Side-chain substitutions in a nanobody against a four-helix bundle protein

The target, a four-helix bundle protein from Nitrospirota, has the sequence MTDAILLAYKEVENSMERFTLLLQSHVETMGAAPANSPEQVFRLSQGSKAMRDSAMIYLSYAKYVAYGMPETEDLVQDELQG

The starting binder, a nanobody, has the sequence QVQLVESGGGLVQAGGSLRLSCAASGITSSTNVLGWYRQAPGKERELVAGIFLRSGDIYYADSVKGRFTISRDNAKNTVYLQMNSLKPEDTAVYYCAAIELFSTGKTYWGQGTQVTVSS

Backbone model:
């Protein structure tokens, strides 16, 4: 049961990395293309930043939960960094 | 300091092969992806292939699937791009990249290596 939750967390983490990479690449492409309006580029850039920031927060807590909510955050960060 | 040094570019006939190398140094635990972008003259830089360092998962752009293979020397943060069945459309400057997706969202770039595919 705990292993299933940890596996599911790792799948979420992997998917968020892939989505974030592809979105970041897409924003860079839009910013270089002369056909895109400055307003569209700005909105997508701000939105992608907001999603990246939210993913950082989500993944930080999701990792903590997936590893069993250990009591000491310093030790948790050291052990979970691997 | 993140440093990326590409090599292996050159001139090759269509149908030929090249192998690009990237020596990466200064990579931190915040680095999520090592990969390759390319930029043809007058076009946007595009992601070609990437390795997600934590999972080992690999991404390929549709335009290169089945022809390009990305790989990594696990001991040394050296990344390779084996490019087979090259087409004139693959002509571009190829950049090695180290990407911090969540910490800063920043991408570190090498200086690039030119690949020219002649018909």
């Amino acid at each position: 049961m705990t292993d299933a939750i940890l596996l599911a967390y790792k799948e979420v983490e992997n998917s968020m990395e892939r989505f974030t990479l592809l979105l970041q690449s897409h924003v860079e492409t839009m910013g270089a293309a002369p056909a895109n309006s400055p307003e569209q580029v700005f909105r997508l850039s701000q939105g992608s930043k907001a999603m990246r920031d939210s993913a950082m927060i989500y993944l930080s807590y999701a990792k903590y939960v997936a590893y069993g909510m250990p009591e000491t955050e310093d030790l948790v960060q050291d052990e979970l960094q691997g | 300091q993140v440093q990326l040094v590409e090599s292996g570019g050159g001139l090759v006939q269509a149908g030929g092969s090249l192998r690009l190398s990237c020596a990466a140094s200064g990579i931190t635990s915040s680095t999520n992806v090592l990969g390759w972008y390319r930029q043809a003259p007058g076009k946007e830089r595009e992601l070609v292939a990437g390795i997600f360092l934590r999972s080992g998962d690999i991404y390929y752009a549709d335009s290169v699937k089945g022809r390009f293979t990305i790989s990594r020397d696990n001991a040394k943060n050296t990344v390779y791009l084996q490019m087979n069945s090259l087409k004139p459309e693959d002509t571009a400057v190829y950049y090695c990249a180290a990407i911090e997706l969540f910490s800063t969202g920043k991408t570190y770039w090498g200086q690039g290596t030119q690949v020219t595919v002649s018909s």

The site is helical. In the starting complex the binder covers a stretch of the target from Glu13 to Gln24, where charged and polar residues surround Leu21, and reaches a hydrophobic patch at Ala55, Met56 and Leu59. The binder's three loops, CDR1, CDR2 and CDR3, supply most of the contacts. Numbering is sequential along each chain and follows no antibody scheme. All structures and binding outcomes here are computed, and none is measured. Each candidate is built on, and compared with, the best design so far, called the baseline.

The first candidate is Leu101His/Ser103Gly, in CDR3. Leu101 packs against the target's Glu17, Thr20 and Leu21, while Ser103 grazes its Met56. As a result of the pair, predicted affinity is gained, and this becomes the baseline. His101 hydrogen-bonds to the target's Thr20, Gln24 and Leu21 backbone and packs against its Arg52; Gly103 still grazes Met56. A ring that both packs and hydrogen-bonds plausibly suits this partly polar surface, although glycine may contribute too.

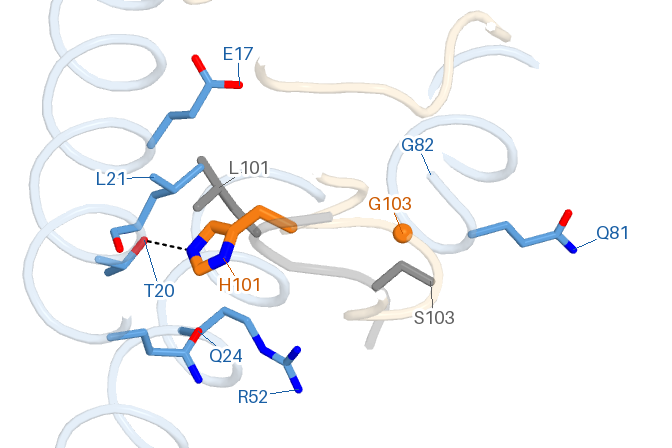
Leu101His/Ser103Gly near the target's Glu17, Thr20, Leu21, Gln24 and Arg52, with old side chains gray, new ones orange and target residues blue. These views use one predicted model apiece and draw its polar contacts as dashes; the text counts only contacts that most of the models share.

In Asn32Ser/Thr104Ser, Asn32 of CDR1 starts out hydrogen-bonded to and packed against the target's Glu17, and Thr104 of CDR3 has no steady contact. Applied to the baseline, the pair favors binding in the model and is carried forward. Ser32 keeps both interactions, and Ser104 brushes the target's Arg52. Such similar contacts do not explain the gain.

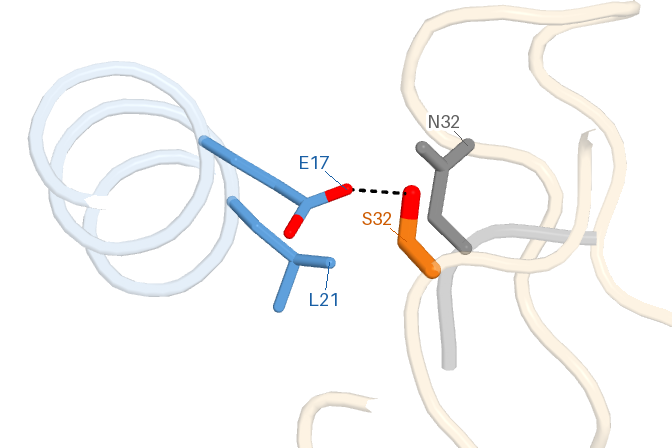
Asn32Ser beside the target's Glu17 and Leu21.

Gly103Asp/Gly105Gln replaces two CDR3 glycines that lightly touch the target's Arg52, with Gly103 also near its Met56. The pair is predicted to weaken binding greatly. No reliable pose emerges, perhaps because the loop needs the small size or backbone freedom of at least one glycine.

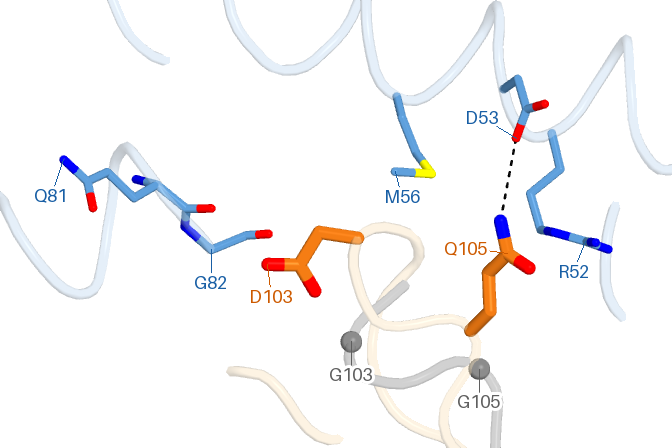
Gly103Asp/Gly105Gln with the target's Arg52, Asp53 and Met56.

Asp57Tyr/Gly105Gln repeats that glutamine and replaces Asp57 of CDR2, which forms a salt bridge with the target's Arg18. In this variant, modelled recognition is about equal to that of the baseline, which stays. Tyr57 packs against Arg18, and Gln105 hydrogen-bonds to the target's Arg52 and packs against Met56, while the binder's His101 loses a backbone hydrogen bond to Arg52. Gains and losses may cancel. Since Gln105 is tolerated here, Asp103 is the likelier culprit in the preceding candidate.

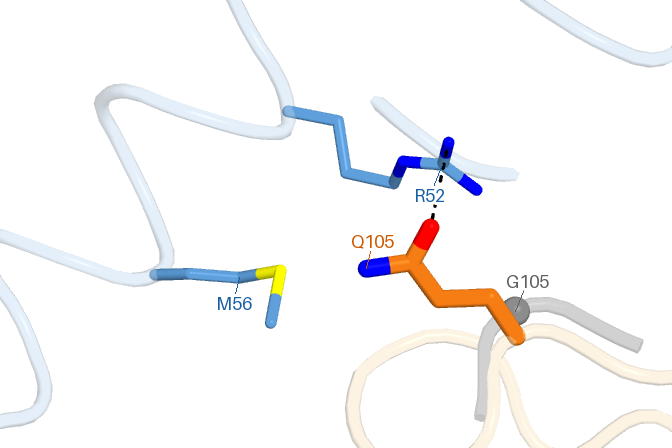
Gly105Gln with the target's Arg52 and Met56.

Arg54Gly/Phe102Asp alters CDR2 and CDR3. Arg54 forms salt bridges with the target's Glu13 and Glu17, and Phe102 packs against its Met16, Glu17, Arg52, Ala55, Met56 and Leu59. The binder bearing both is expected to hold the target far worse than the baseline, and has no trustworthy pose. Losing the salt bridges and putting a carboxylate into a largely hydrophobic patch could each be responsible.

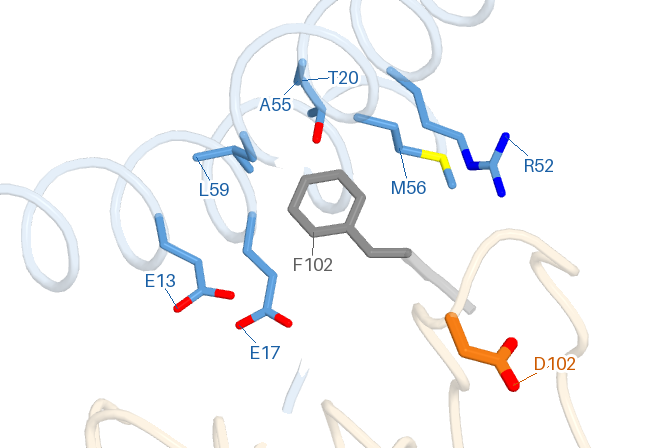
Phe102Asp, laid onto the earlier design's pose, with the target's Glu17, Arg52, Ala55, Met56 and Leu59.

Arg54Lys/His101Leu exchanges the same arginine for another cation and restores leucine where histidine hydrogen-bonds to the target's Thr20, Gln24, Leu21 and Arg52. Predicted affinity is lost as a result. Lys54 keeps both salt bridges, but Leu101 can only pack, and the binder's Ser32 loses its hold on the target's Glu17. The missing hydrogen bonds are a likely cause.

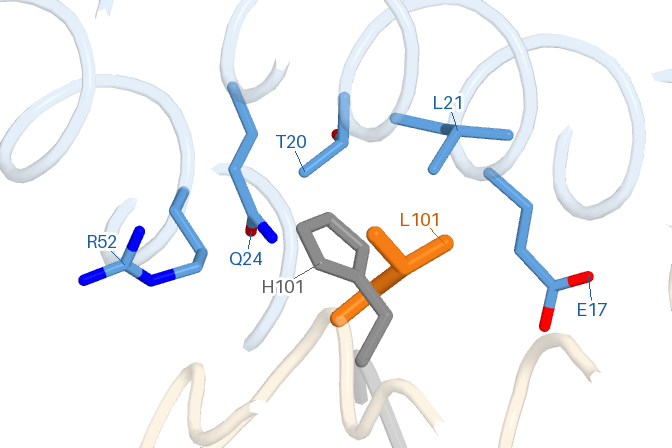
His101Leu among the target's Glu17, Thr20, Leu21, Gln24 and Arg52.

Ser32Asn/His101Leu combines that reversion with one at Ser32, the hydrogen-bond partner of the target's Glu17. Applied to the baseline, it disfavors binding in the prediction. Asn32 keeps the bond, but Leu101 again makes none, and the binder's Arg54 loses its bridge to Glu17 and lies near the target's like-charged Lys63. Two setbacks sharing Leu101 support a preference for histidine, though neither isolates it.

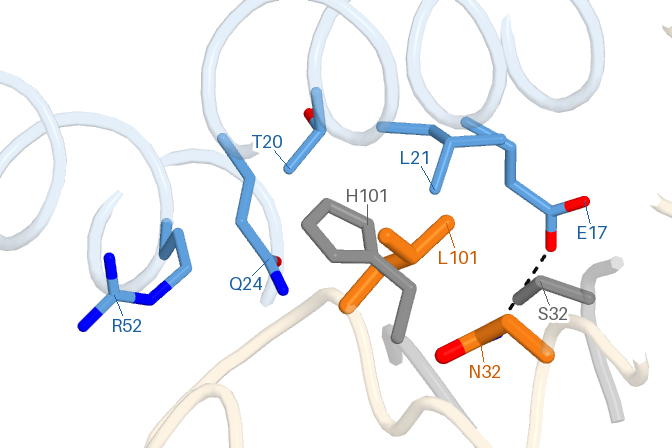
Ser32Asn/His101Leu with the target's Glu17, Thr20, Leu21, Gln24 and Arg52.

Ser55Leu/Tyr59Val changes two CDR2 residues, which rest against the target's Asn14 and Leu22, respectively. The pair sharply weakens computed binding. Both replacements keep the same partners, so the contacts leave the loss unexplained.

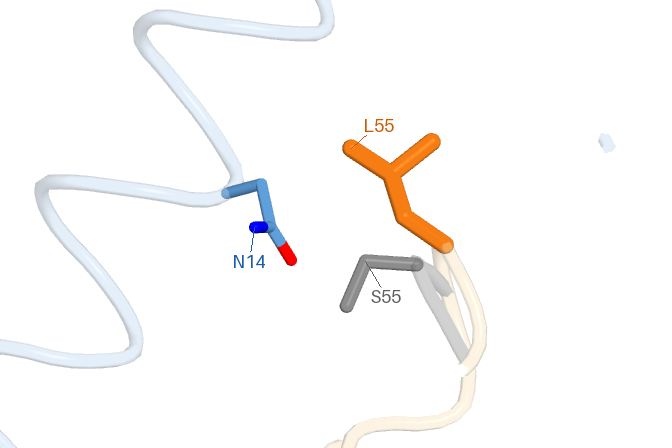
Ser55Leu beside the target's Asn14.

Phe52Asp/Phe102Asp replaces two aromatic rings. Phe52 of CDR2 lies across the target's Glu17, Arg18, Leu21 and Leu22, and Phe102 covers the patch around its Met56. Predicted recognition is far poorer than in the baseline, and the binder cannot be placed with confidence. Aspartate offers little nonpolar surface and is costly to bury, which probably matters at both sites.

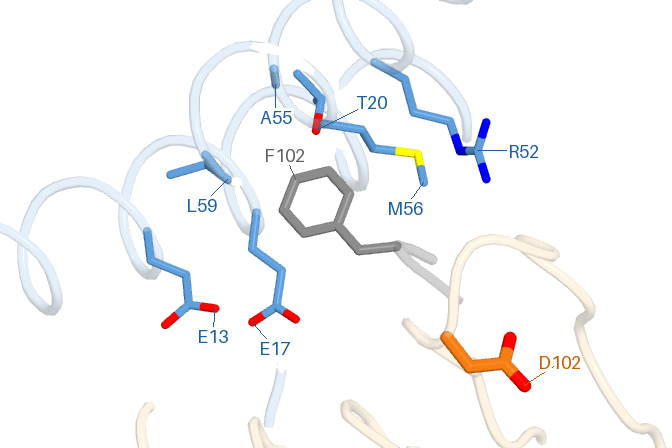
Phe102Asp, superimposed on the earlier design's pose, with the target's Glu17, Ala55, Met56 and Leu59.

Phe102His/Gly105Arg puts a different ring on that patch and replaces the glycine that skims the target's Arg52. This binder is predicted to stick far worse than the baseline, with no dependable pose. Histidine may be too polar for the patch, and Arg105 may repel Arg52; the two effects cannot be separated.

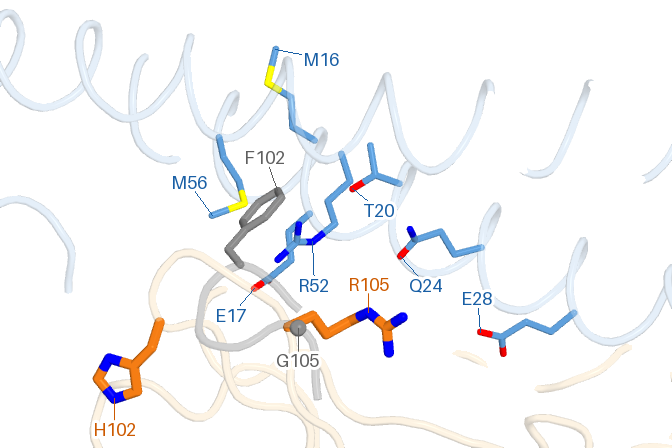
Phe102His/Gly105Arg, laid onto the earlier design's pose, with the target's Met16, Gln24, Arg52 and Met56.

Phe52Val/Asp57Trp changes the ring over the target's Leu21 and Leu22 and the acid paired with its Arg18. Much predicted affinity is lost, and the pose becomes uncertain. Because an aromatic residue at binder position 57 was tolerated earlier, suspicion falls on valine's short reach, though tryptophan may also be too bulky.

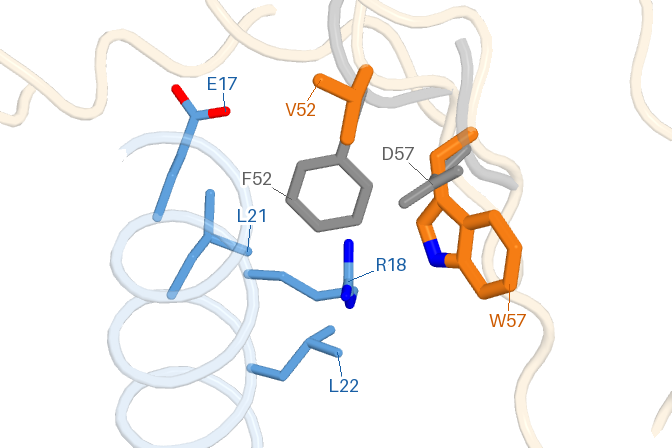
Phe52Val/Asp57Trp, overlaid on the earlier design's pose, with the target's Glu17, Arg18, Leu21 and Leu22.

Val33Gln/Asp57Arg replaces that acid again, along with Val33 of CDR1, which packs against the target's Leu21. Applied to the baseline, the pair strongly disfavors modelled binding and yields no convincing complex. Arg57 would face the target's Arg18 with a like charge, and Gln33 would put a polar group against leucine; either could be harmful.

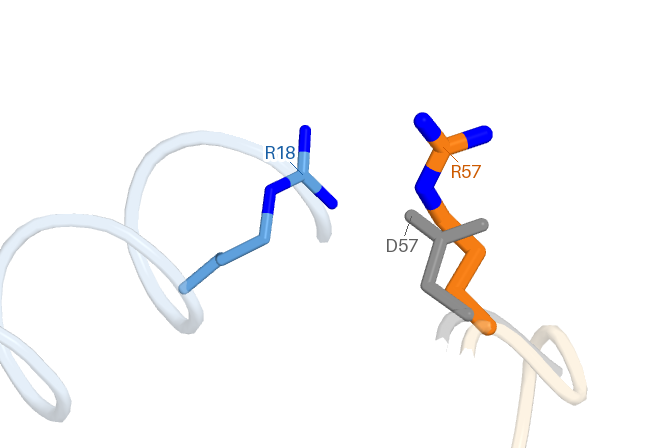
Asp57Arg, laid onto the earlier design's pose, with the target's Arg18.

Gly103Asp/Gly105Ile returns to the two glycines at the edge of the target's Arg52. The substitutions weaken predicted binding, though less than Gly103Asp/Gly105Gln does. Ile105 packs against Arg52, Asp103 finds no steady partner, and the binder's Phe102 loses the target's Met16. Aspartate may disturb the neighboring phenylalanine while offering nothing in return.

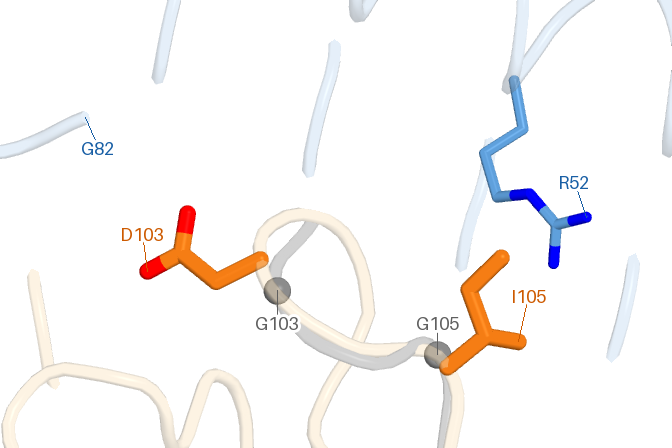
Gly103Asp/Gly105Ile with the target's Arg52 and Gly82.

Ser32His/Gly105Lys replaces the serine bonded to the target's Glu17 and the glycine beside its Arg52. Computed recognition is far poorer than in the baseline, and no pose is well supported. Histidine may crowd a space that accepts serine or asparagine, and lysine again brings positive charge toward Arg52.

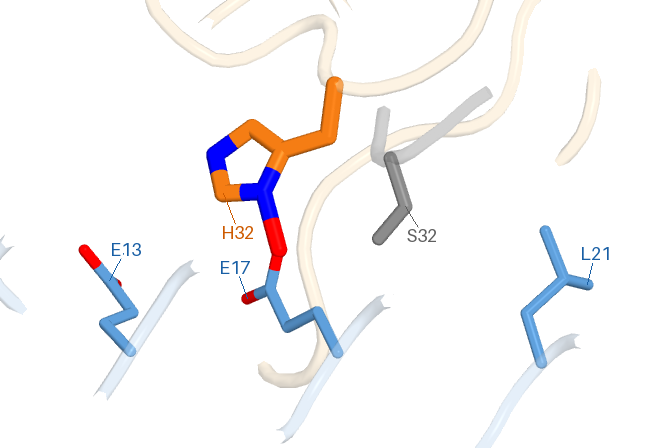
Ser32His with the target's Glu13, Glu17 and Leu21.

Phe52Tyr/Gly105Asn adds a hydroxyl to the ring spanning the target's Glu17, Arg18, Leu21 and Leu22, and an amide where glycine skims its Arg52. The resulting binder is expected to hold far worse than the baseline. Asn105 hydrogen-bonds to the target's Gln24 and Arg52, but Tyr52 loses both leucines. The new bonds apparently cannot make up for that lost hydrophobic packing.

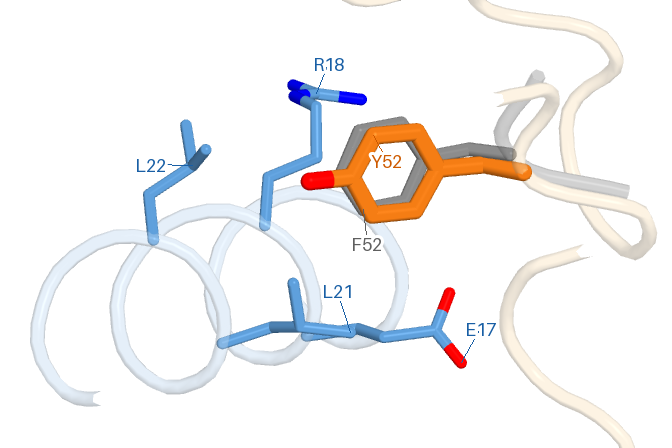
Phe52Tyr with the target's Glu17, Arg18, Leu21 and Leu22.

Arg54Lys/Thr107Lys changes the arginine bridging the target's Glu13 and Glu17, together with Thr107 of CDR3, which has no steady contact in the baseline. Predicted affinity is gained, and both lysines are carried forward. Lys54 keeps only the bridge to Glu13, while Lys107 forms a new one with the target's Glu28. That added charge pair is the likelier source of the gain, although it is not tested alone.

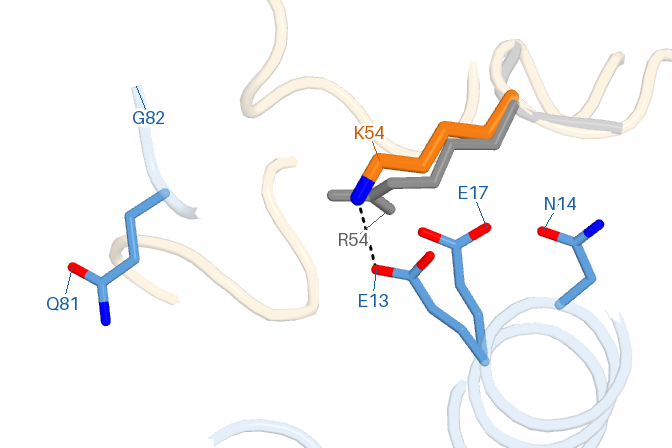
Arg54Lys with the target's Glu13, Asn14 and Glu17.

Ser32Tyr/Ser104Val replaces the binder's serines that meet the target's Glu17 and brush its Arg52, respectively. Applied to the new baseline, the pair heavily disfavors binding in the model, leaving no credible pose. As with histidine, a ring at binder position 32 may not fit, though valine's part is unknown.

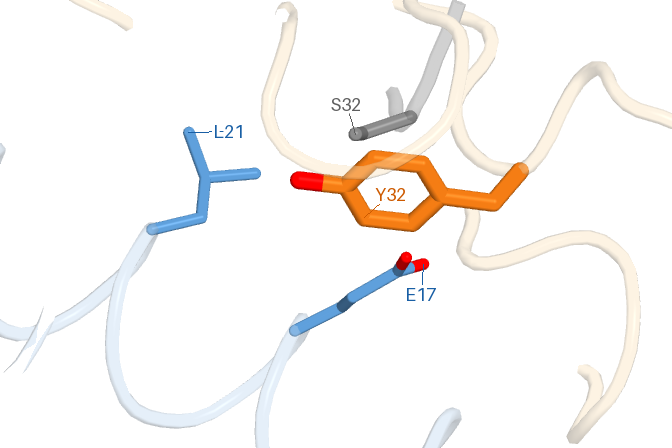
Ser32Tyr with the target's Glu17 and Leu21.

Ile58Thr/Gly103Ser changes a CDR2 residue that just reaches the target's Arg18 and a glycine whose backbone now hydrogen-bonds to its Arg52. The pair greatly weakens predicted binding. Thr58 gains a backbone bond to Arg18, while Ser103 packs against the target's Met56 but loses the bond to Arg52. The binder's His101 also loses its bond to the target's Thr20, and Phe52 leaves the target's Leu22. A side chain at binder position 103 may shift the loop, consistent with both aspartate variants.

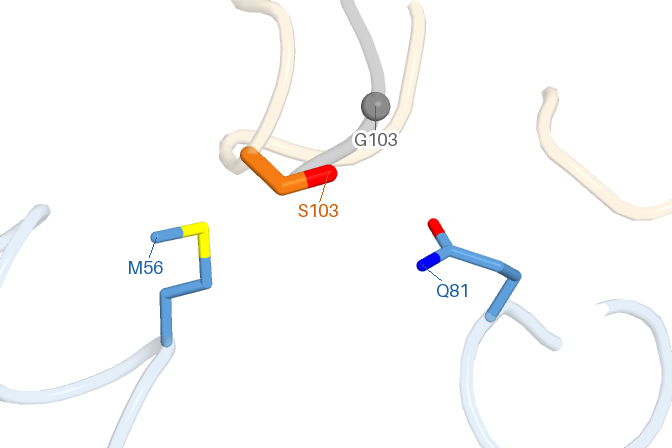
Gly103Ser with the target's Met56 and Gln81.

Ile58Asp/His101Arg replaces the same isoleucine and the histidine that engages the target's Thr20, Leu21 and Arg52. Modelled recognition is far poorer than in the baseline. Asp58 makes a backbone bond to the target's Arg18, and Arg101 trades histidine's contacts for salt bridges to its Glu13 and Glu17. Those bridges seem a poor exchange for a close fit, but both substitutions of Ile58 accompany large losses, so that position may matter too.

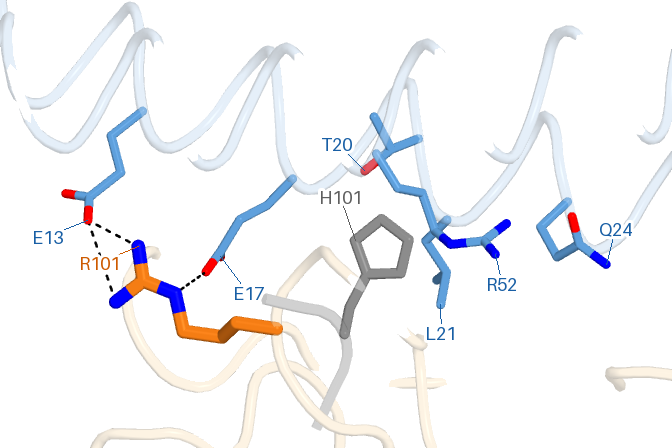
His101Arg with the target's Glu13, Glu17, Thr20, Leu21 and Arg52.

The best design overall carries Asn32Ser/Arg54Lys/Leu101His/Ser103Gly/Thr104Ser/Thr107Lys. It is predicted to bind far better than the starting nanobody, through a confidently modelled interface, and its sequence is QVQLVESGGGLVQAGGSLRLSCAASGITSSTSVLGWYRQAPGKERELVAGIFLKSGDIYYADSVKGRFTISRDNAKNTVYLQMNSLKPEDTAVYYCAAIEHFGSGKKYWGQGTQVTVSS

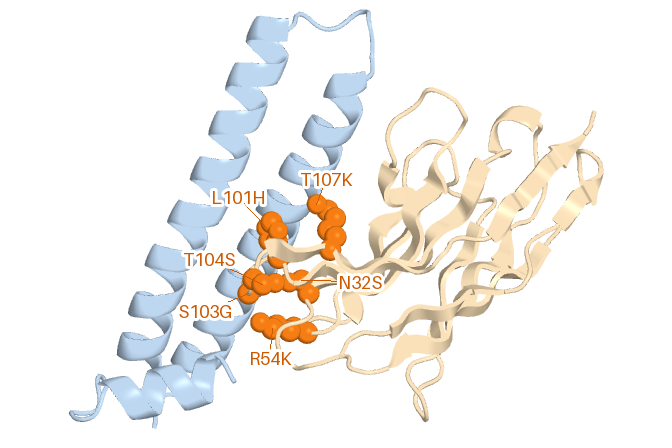
The whole final complex, with the target pale blue, the binder pale orange and side chains that differ from the start as orange spheres.

The predictions favor a binder with two hydrophobic anchors: Phe102 on the target's Met16, Ala55, Met56 and Leu59, and Phe52 across its Leu21 and Leu22, supported by the binder's Val33, Tyr59 and Ile99. They favor His101 for packing and hydrogen bonding around the target's Thr20, Leu21 and Arg52, glycine at binder position 103, and a small hydrogen-bond donor at position 32 for the target's Glu17. Positive side chains at binder positions 54 and 107 complement the target's Glu13 and Glu28.

With the caution that every substitution was tested in a pair, the predictions argue against smaller or more polar replacements for either phenylalanine, rings at binder position 32, side chains at 103, and positive charge at 57 or 105, near the target's arginines. They also favor leaving the binder's Ser55, Ile58 and Tyr59 alone, and giving up no central packing merely to add a hydrogen bond or salt bridge.